# Fitting an antibody to an acidic surface on a HicB family protein

A protein surface that mixes carboxylates with nonpolar side chains poses a chemical problem. Covering the nonpolar groups is favourable, but it can strip water from the neighbouring acids, which then need polar partners. The site considered here, on a bacterial HicB family protein, presented such a mixture across helices, strands and loops.

Target sequence: MKYLDYKGYTGSIEYNHDDNLLYGKVLGIQGLISYEGLTGQELENDFKEAINVYLADCKEAGKTPEKPYKGSFNVRISASLHQKAALLAREAKMSLNNFVAESIRLRVTKEKV

The binder was an antibody Fv, numbered sequentially along each chain rather than by an antibody convention.

Starting sequence: VH: QVQLVQSGAEVKKPGSSVKVSCKASGGLFSLYIFSWVRQAPGQGLEWMGWILPVFGITNYAQKFQGRVIITADESSNTAYMELNSLKSEDTAVYYCAKQKIQYILIDTGLGPGFIRIWGQGTMVTVSS VL: DIVLTQTPLSLPVSLGDQASISCRSSQSLLSSDGENYLHWYLQKPGQSPKLLIYKSDNRFSGVPDRFSGSGSGTDFTLKISRVEAEDLGVYFCSQGVSDEVITFGAGTKLELK

Modelled complex:
Amino acid sequence: MKYLDYKGYTGSIEYNHDDNLLYGKVLGIQGLISYEGLTGQELENDFKEAINVYLADCKEAGKTPEKPYKGSFNVRISASLHQKAALLAREAKMSLNNFVAESIRLRVTKEKV
Amino acid sequence: QVQLVQSGAEVKKPGSSVKVSCKASGGLFSLYIFSWVRQAPGQGLEWMGWILPVFGITNYAQKFQGRVIITADESSNTAYMELNSLKSEDTAVYYCAKQKIQYILIDTGLGPGFIRIWGQGTMVTVSS
Amino acid sequence: DIVLTQTPLSLPVSLGDQASISCRSSQSLLSSDGENYLHWYLQKPGQSPKLLIYKSDNRFSGVPDRFSGSGSGTDFTLKISRVEAEDLGVYFCSQGVSDEVITFGAGTKLELK
């Protein structure tokens, strides 16, 4: 397992050798939800607790929780790559956006993420 | 074990400034809130403010607003507290402290938390 | 701001006594996650404070089981079942339920008669 998952949030798993401490943070949000533990079980419990308290506070305050990964983002690529992608999208009878989305899908599927 | 190591004791004149450093061991510096708390001789604990290094966000106790500046240097894992316009009543031990906090979100604010680890303290004496 | 009132301010004891320290909050410290964010620290002579109890009743790692915390909402208690010499010092309660301010009680000095 490369990541923690809980209630739609994905969390990293890192190891600090100097402190013999497992730690991480929730990915894909602007803020910070962090957690730590001396064992994998402690780490997972702390991760779930951090998310639970965040969601409870949002509900009490009437606030919508920050959602990771909205499906829209900006990229910058070389002019040459841009031209090649646009020409290939045209040959495939699809928009550049759809060509890029399909290309990302294929790469993600190949890596079995 | 994470440790917080503070700079040494200082003797200052009224009207001057002091800057205390707090170096965190380990690689987790930017993910924690660091608080500064002082204790005058024979007195209780007084929270001064905190910094979240990853976002450069600070919050200061009203009493110290305008006199305290809390900063962080992620490259050296070091937090700093500068107190200006020193008076004799600023004579105290100044502690840095690592705060456990569950979440920080820009439009939601801070989740609940507590101080987990304290530095050894830095005595600042303000005398004529 | 949340005000924490500790009683007593001085608690003379003999070794082996049971000790009880009270902390009363001006506002409820019960968070939306169902936990009370009231914490206890011990400051031994010449030392920095150290965490004993977090979230009302959880002993921090390495804290002997003769220490226990209890309470909810506005009223909290720290108990020491059998006082030992190493327990002498000043006990502080602290709260962190508000995202703006940390506050401390005035302290209770546990000292020999």

All structures and outcomes were computed predictions, untested by experiment. Each trial was compared with the parent sequence, meaning the best design up to that point.

## Heavy-chain loops and light-chain CDR-L1

Trial 1 combined heavy-chain p.Leu31Asn + light-chain p.Ser32Arg, in CDR-H1 and CDR-L1. The starting antibody could not be placed reliably on the target, so neither old residue had known contacts. The predicted verdict was neutral, and the parent sequence stayed. Adding an amide and a positive charge left the placement unresolved.

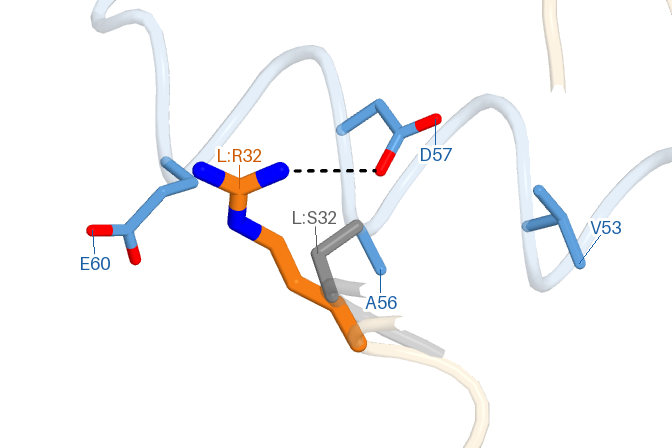
Light-chain p.Ser32Arg is shown with the old side chain in gray, the new one in orange, and target Val53, Ala56, Asp57 and Glu60 in blue. These views use one predicted model apiece and draw its polar contacts as dashes; some don't hold up in repeat predictions, and the text doesn't count them.

Trial 2 removed two opposite charges from CDR-H3 with heavy-chain p.Lys100Gln + p.Asp107Gly, again at positions without assignable partners. In silico, the pair lowered affinity, and it was dropped. No dependable complex emerged to explain why.

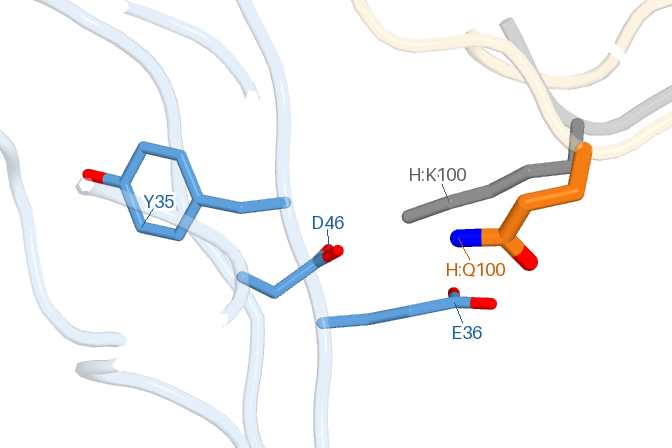
Heavy-chain p.Lys100Gln is shown with target Tyr35, Glu36 and Asp46.

Trial 3 replaced two CDR-H3 rings, whose contacts were unknown, through heavy-chain p.Tyr103Val + p.Pro112Leu. The variant was predicted to stick less well than the parent sequence and was discarded. Losing an aromatic surface or proline's backbone restraint could have mattered, but the binding geometry remained uncertain.

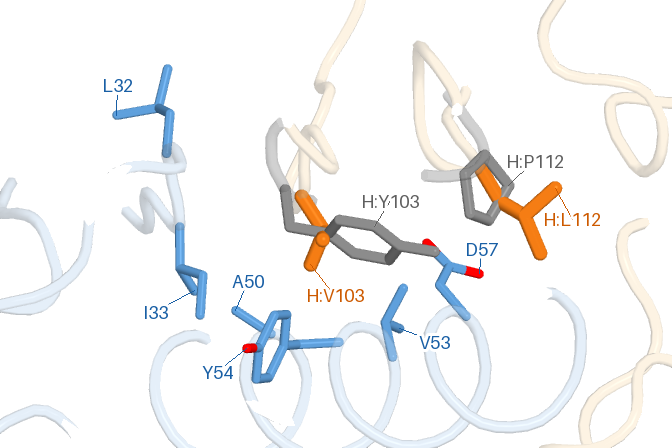
Heavy-chain p.Tyr103Val + p.Pro112Leu are shown with target Leu32, Ile33, Ala50, Val53, Tyr54 and Asp57.

Trial 4 put charges in place of two largely hydrophobic residues, also without established partners, using heavy-chain p.Leu28Asp + p.Tyr103Arg. This left a weaker predicted binder, which was not kept. It too lacked a credible placement, so contacts offered no explanation.

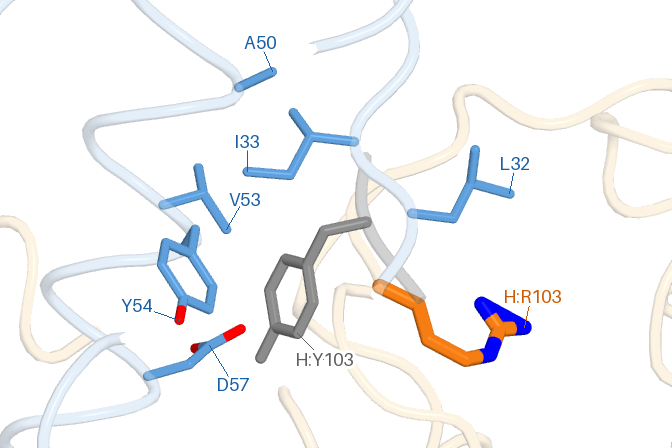
Heavy-chain p.Tyr103Arg is shown with target Leu32, Ile33, Ala50, Val53, Tyr54 and Asp57.

Trial 5 paired heavy-chain p.Gln102Ala + light-chain p.Asp33Ser, shortening an amide side chain in CDR-H3 and an acid in CDR-L1, neither with known contacts. Predicted recognition improved, and the variant became the parent sequence. The antibody now settled into a defined position, with both new residues against Val53 on a target helix. Removing a negative charge near that acidic helix plausibly helped, as might presenting a nonpolar group to the valine, but the two effects were not separated.

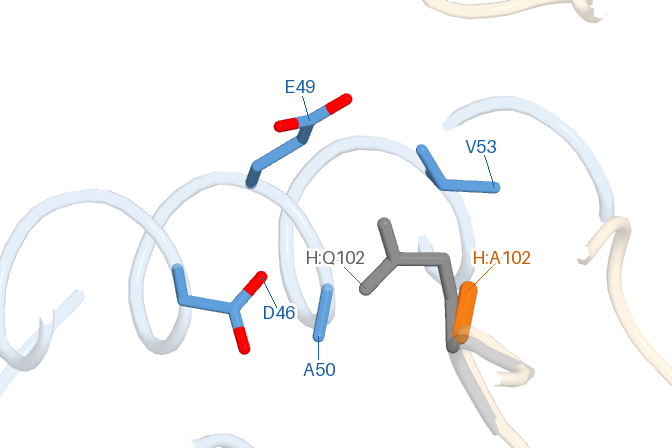
Heavy-chain p.Gln102Ala is shown with target Asp46, Glu49, Ala50 and Val53.

## The target's strand and adjoining loop

Trial 6 introduced heavy-chain p.Tyr32Phe + p.Leu52Thr. The tyrosine had lain against target Glu36 and hydrogen-bonded to it, while the CDR-H2 leucine had grazed target Leu32. The computed verdict was neutral, so the parent sequence remained. Neither replacement held a lasting contact, but heavy-chain Leu31, Ala102 and Ile106 picked up target Leu32, Ala50 and Gln30, respectively. The tyrosine's hydrogen bond seemed dispensable, perhaps because packing elsewhere compensated.

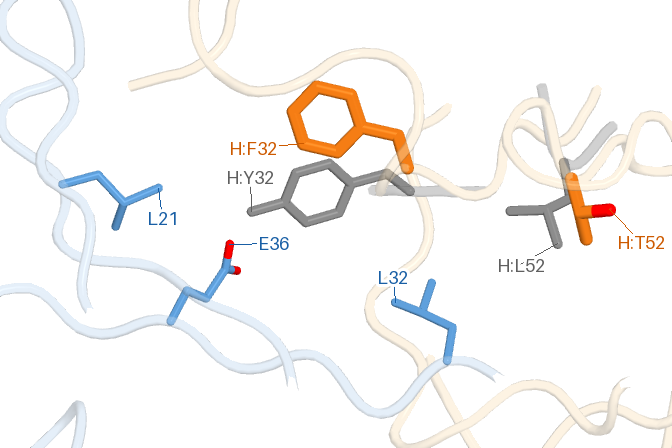
Heavy-chain p.Tyr32Phe + p.Leu52Thr are shown with target Leu21, Leu32 and Glu36.

Trial 7 tested heavy-chain p.Leu31Gly + p.Tyr103Phe. The leucine had rested on target Tyr23. The tyrosine had nestled among target Ile33, Val53, Tyr54 and Asp57, hydrogen-bonding to the aspartate. Affinity was expected to fall, and the pair was rejected. The antibody could no longer be placed reliably. Phenylalanine lacks the hydroxyl to satisfy a covered carboxylate, and glycine offers no side chain for packing, so either loss could have been responsible.

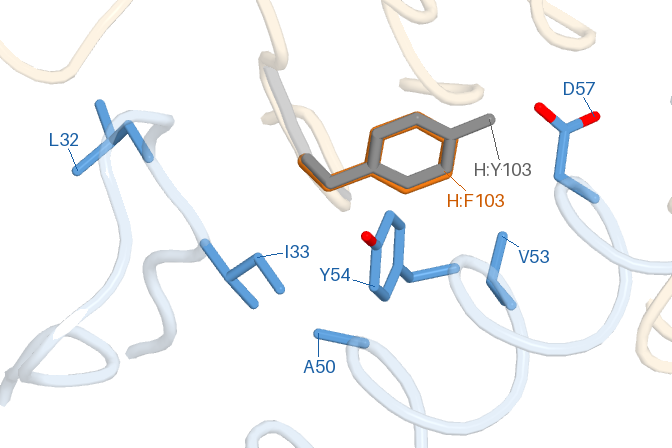
Heavy-chain p.Tyr103Phe is shown with target Leu32, Ile33, Ala50, Val53, Tyr54 and Asp57.

Trial 8 made heavy-chain p.Leu31Ile + p.Ile104Val. Leu31 had touched target Tyr23, while Ile104 had met target Leu32 through both packing and a backbone hydrogen bond. The variant was predicted to stick better and became the parent sequence. Ile31 now lay against target Leu32, where Val104 kept only the backbone bond. Heavy-chain Ala102 traded target Val53 for Ala50 and formed a backbone-to-backbone bond with target Ser34, and light-chain Tyr37 bonded to target Glu49. The reshaped side chains may have let CDR-H3 align more closely with the target strand.

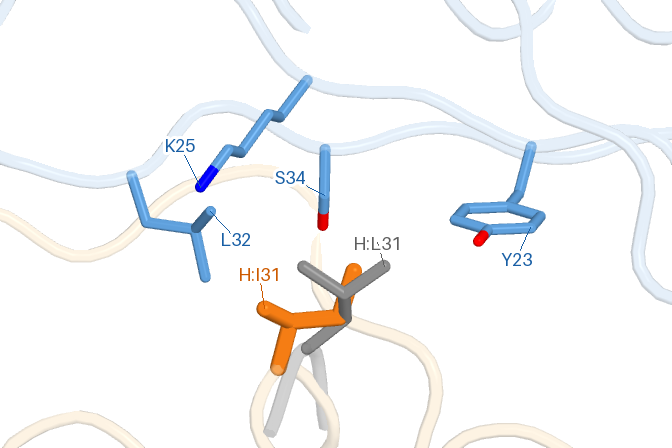
Heavy-chain p.Leu31Ile is shown with target Tyr23, Lys25, Leu32 and Ser34.

Trial 9 enlarged two CDR-H3 residues with heavy-chain p.Ala102Phe + p.Thr108Trp. The alanine had touched target Ala50 and bonded to the Ser34 backbone, and the threonine had touched target Lys63. The result was an about equally good predicted binder, and it was not adopted. Phe102 kept both interactions and reached target Glu49 and Val53, while Trp108 added target Asp57. There was apparently room for rings, but the cost of covering acids may have offset the extra packing.

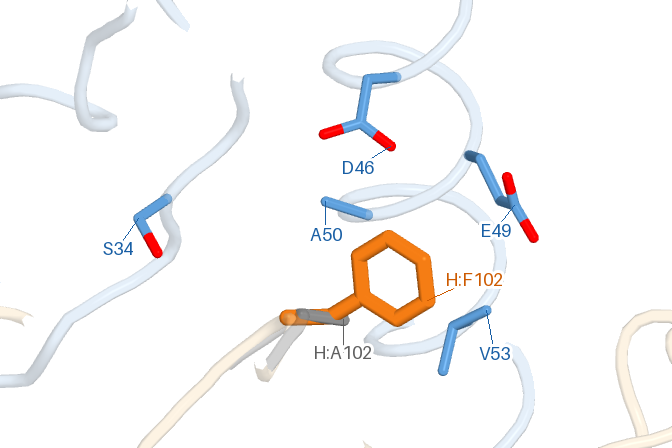
Heavy-chain p.Ala102Phe is shown with target Ser34, Asp46, Glu49, Ala50 and Val53.

## The helical face around target Asp57

Trial 10 combined heavy-chain p.Gly109Thr + light-chain p.Ser32Ala. The glycine had no persistent partner, whereas the serine had touched target Ala56 and hydrogen-bonded to target Asp57. Predicted recognition improved greatly, giving a new parent sequence. Ala32 stayed against target Ala56, Thr109 just brushed target Lys63, and light-chain Ser98 in CDR-L3 took over the bond to Asp57. Alanine may have suited its nonpolar neighbour, and threonine may have steadied CDR-H3, though these modest contact changes did not fully explain so large a gain.

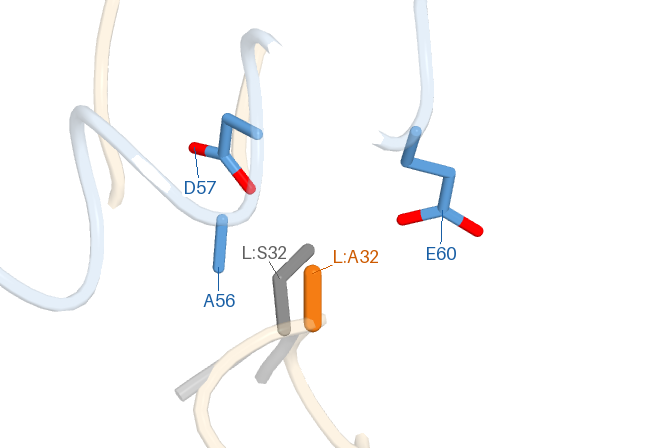
Light-chain p.Ser32Ala is shown with target Ala56, Asp57 and Glu60.

Trial 11 made light-chain p.Leu29Val + p.Ser98Asp. The leucine had no regular contact with the target, and the serine supplied the bond to target Asp57. The predicted verdict was a large loss, and the pair was discarded. Neither new residue engaged the target. Replacing a hydrogen-bond donor with a carboxylate near another carboxylate was the likely cause, although the valine could also have disturbed CDR-L1 from within.

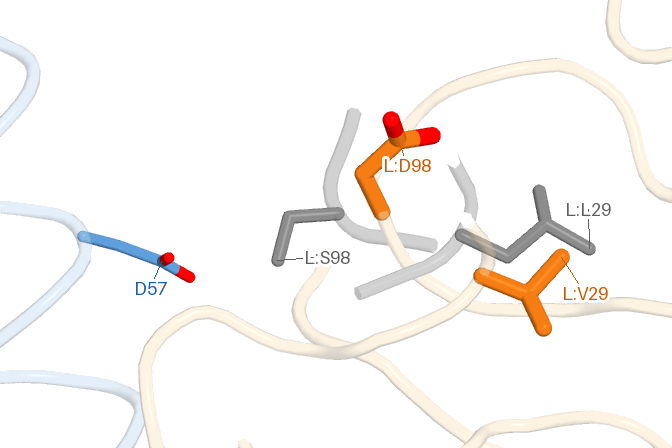
Light-chain p.Leu29Val + p.Ser98Asp are shown with target Asp57.

## The rim of the interface and its neighbouring loops

Trial 12 tested heavy-chain p.Leu28Gly + p.Phe55Leu. The leucine had covered target Asn16, Asp19 and Tyr23, and the CDR-H2 phenylalanine had covered target Gly31 and Leu32. In silico, affinity was essentially unaltered, and the parent sequence stood. Leu55 only skimmed target Gln30, but the backbones of heavy-chain Gly26, Gly27 and Gly28 bonded to target Asp18, Asn16 and Tyr23, respectively. A more flexible CDR-H1 seemed to exchange packing for hydrogen bonds.

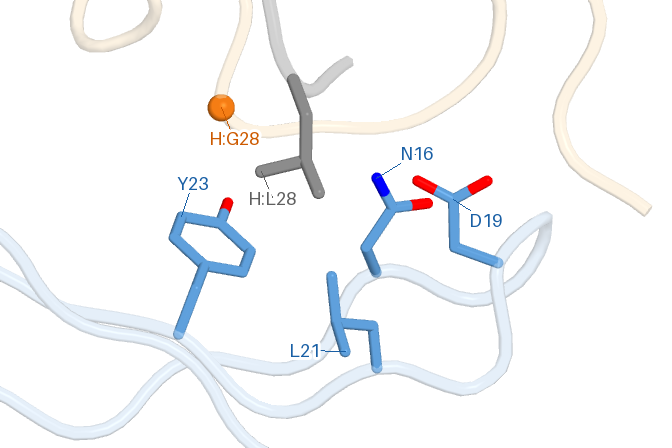
Heavy-chain p.Leu28Gly is shown with target Asn16, Asp19, Leu21 and Tyr23.

Trial 13 paired heavy-chain p.Ile106Pro + light-chain p.Glu35Asn. The isoleucine had leaned on target Gln30, and the glutamate had sat near the like charge of target Glu49. The variant was predicted to stick less well and was set aside. Asn35 bonded to target Glu49, Pro106 met target Gly31, and heavy-chain Asp107 formed a salt bridge with target Lys63. However, heavy-chain Ile31 lost target Tyr23, heavy-chain Leu52 lost target Leu32, and light-chain Ser98 lost target Asp57. Proline may have bent CDR-H3 enough to outweigh the relief of repulsion.

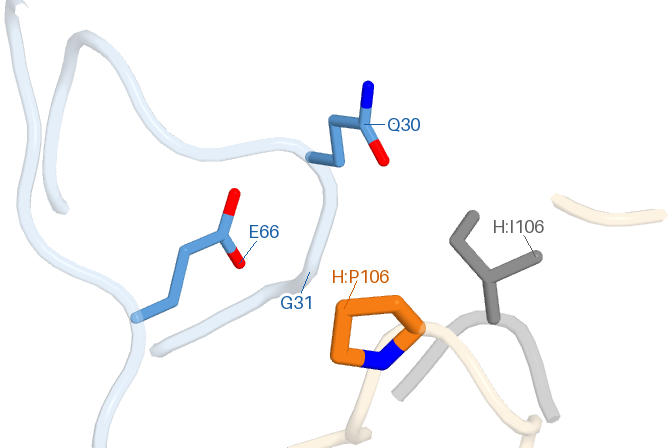
Heavy-chain p.Ile106Pro is shown with target Gln30, Gly31 and Glu66.

Trial 14 combined heavy-chain p.Ile106Pro + light-chain p.Glu100Asn. The isoleucine had contacted target Gln30, while this CDR-L3 glutamate had no stable partner. The pair left a weaker predicted binder and was not retained. Asn100 stayed clear of the target, and Pro106 touched target Gln30 and Gly31. Again the salt bridge to target Lys63 appeared and heavy-chain Ile31 left target Tyr23. The repetition cast suspicion on proline, although it was never tested alone.

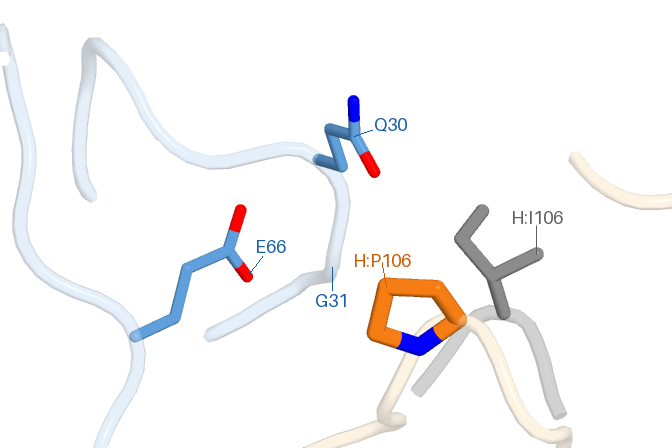
Heavy-chain p.Ile106Pro is shown in this variant with target Gln30, Gly31 and Glu66.

Trial 15 made heavy-chain p.Tyr32Val + light-chain p.Ser33Arg. The tyrosine had bonded to target Glu36, and the serine had fitted against target Asn52 and Val53. Predicted recognition was poorer, so the parent sequence stayed. Val32 lost touch with the target, while Arg33 added packing on target Ala56 and a salt bridge to target Glu49. Meanwhile, heavy-chain Ile101 and Ala102 both lost their backbone bonds to target Ser34. Since phenylalanine had been tolerated at heavy-chain position 32, losing the ring or adding the bulky arginine probably displaced CDR-H3.

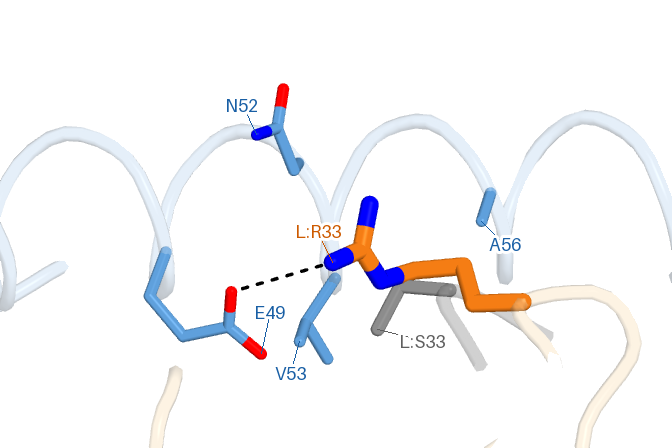
Light-chain p.Ser33Arg is shown with target Glu49, Asn52, Val53 and Ala56.

Trial 16 introduced heavy-chain p.Leu28Gly + p.Val54Leu. Leu28 had lain across target Asn16, Asp19 and Tyr23, and the CDR-H2 valine had no consistent contact. The computed verdict was neutral, and neither substitution was kept. Leu54 reached target Leu32, and heavy-chain Val2 left target Asp19. The backbones of Gly27 and Gly28 again bonded to target Asn16 and Tyr23, suggesting that this rim accepted either kind of interaction.

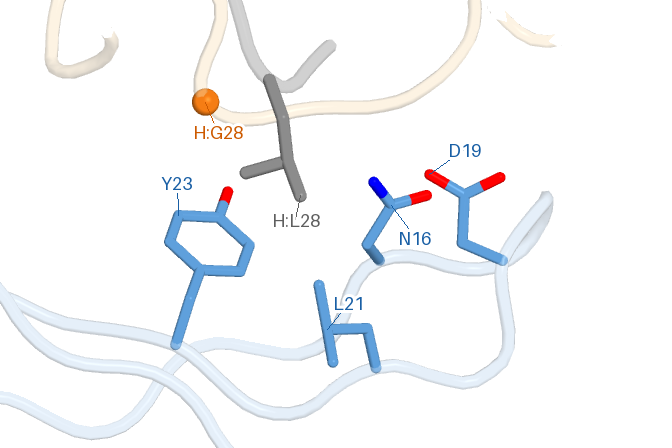
Heavy-chain p.Leu28Gly is shown in this variant with target Asn16, Asp19, Leu21 and Tyr23.

Trial 17 tested heavy-chain p.Pro112Thr + light-chain p.Ser98Lys. The proline had pressed against target Val53, and the serine had bonded to target Asp57. Affinity was expected to drop, and the pair was rejected. Thr112 made only glancing contact with Val53, Lys98 lay against Asp57 without a salt bridge, and heavy-chain Ile101 lost its bond to target Ser34. An opposite charge apparently did not replace a well-placed hydroxyl, though losing proline's rigidity may also have contributed.

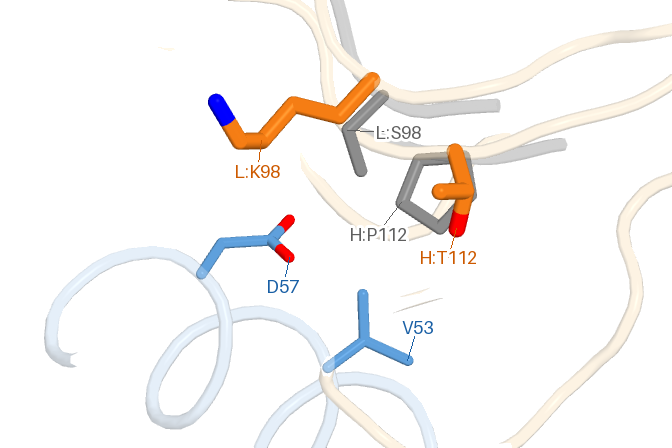
Heavy-chain p.Pro112Thr + light-chain p.Ser98Lys are shown with target Val53 and Asp57.

## The whole interface

The best design came from trial 10 and carried heavy-chain p.Leu31Ile + p.Gln102Ala + p.Ile104Val + p.Gly109Thr and light-chain p.Ser32Ala + p.Asp33Ser. It was predicted to bind far better than the starting antibody, with a confidently modelled interface.

Final sequence: VH: QVQLVQSGAEVKKPGSSVKVSCKASGGLFSIYIFSWVRQAPGQGLEWMGWILPVFGITNYAQKFQGRVIITADESSNTAYMELNSLKSEDTAVYYCAKQKIAYVLIDTTLGPGFIRIWGQGTMVTVSS VL: DIVLTQTPLSLPVSLGDQASISCRSSQSLLSASGENYLHWYLQKPGQSPKLLIYKSDNRFSGVPDRFSGSGSGTDFTLKISRVEAEDLGVYFCSQGVSDEVITFGAGTKLELK

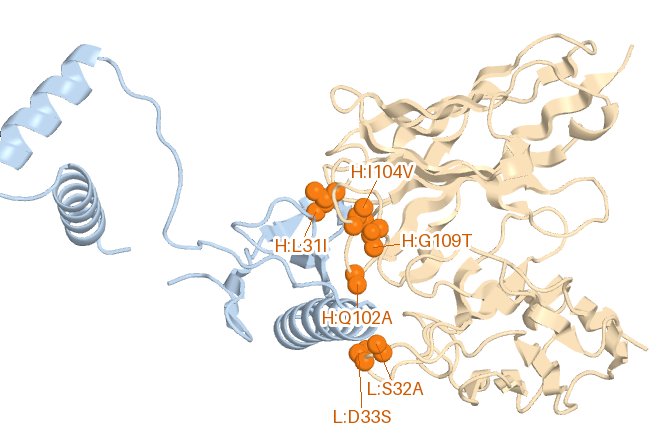
The final complex is shown with the target in pale blue, the binder in pale orange, and side chains that differ from the start as orange spheres.

The predictions favoured a CDR-H3 whose backbone, at heavy-chain positions 101, 102 and 104, bonded to target Ser34 and Leu32. Heavy-chain Tyr103 appeared central, offering a ring to the nonpolar patch and a hydroxyl to target Asp57. Every variant replacing it fared worse, although each carried another substitution.

Around this core, the models favoured a branched hydrophobic residue at heavy-chain 31, an aromatic ring at heavy-chain 32, and proline at heavy-chain 112. On the light chain, they favoured small uncharged residues at 32 and 33 against the helix, and serine at 98 to bond with target Asp57. Heavy-chain Lys100 and Arg116 and light-chain Lys55 formed salt bridges with target Asp46, Glu36 and Glu49, respectively. Heavy-chain positions 28, 52, 54, 55 and 108 seemed more permissive, as did the side chain at 102.

With the caution that substitutions always came in pairs, the predictions argued against acids at light-chain 33 or 98, proline at heavy-chain 106, and long basic side chains gained at the expense of the backbone bonds to the target strand.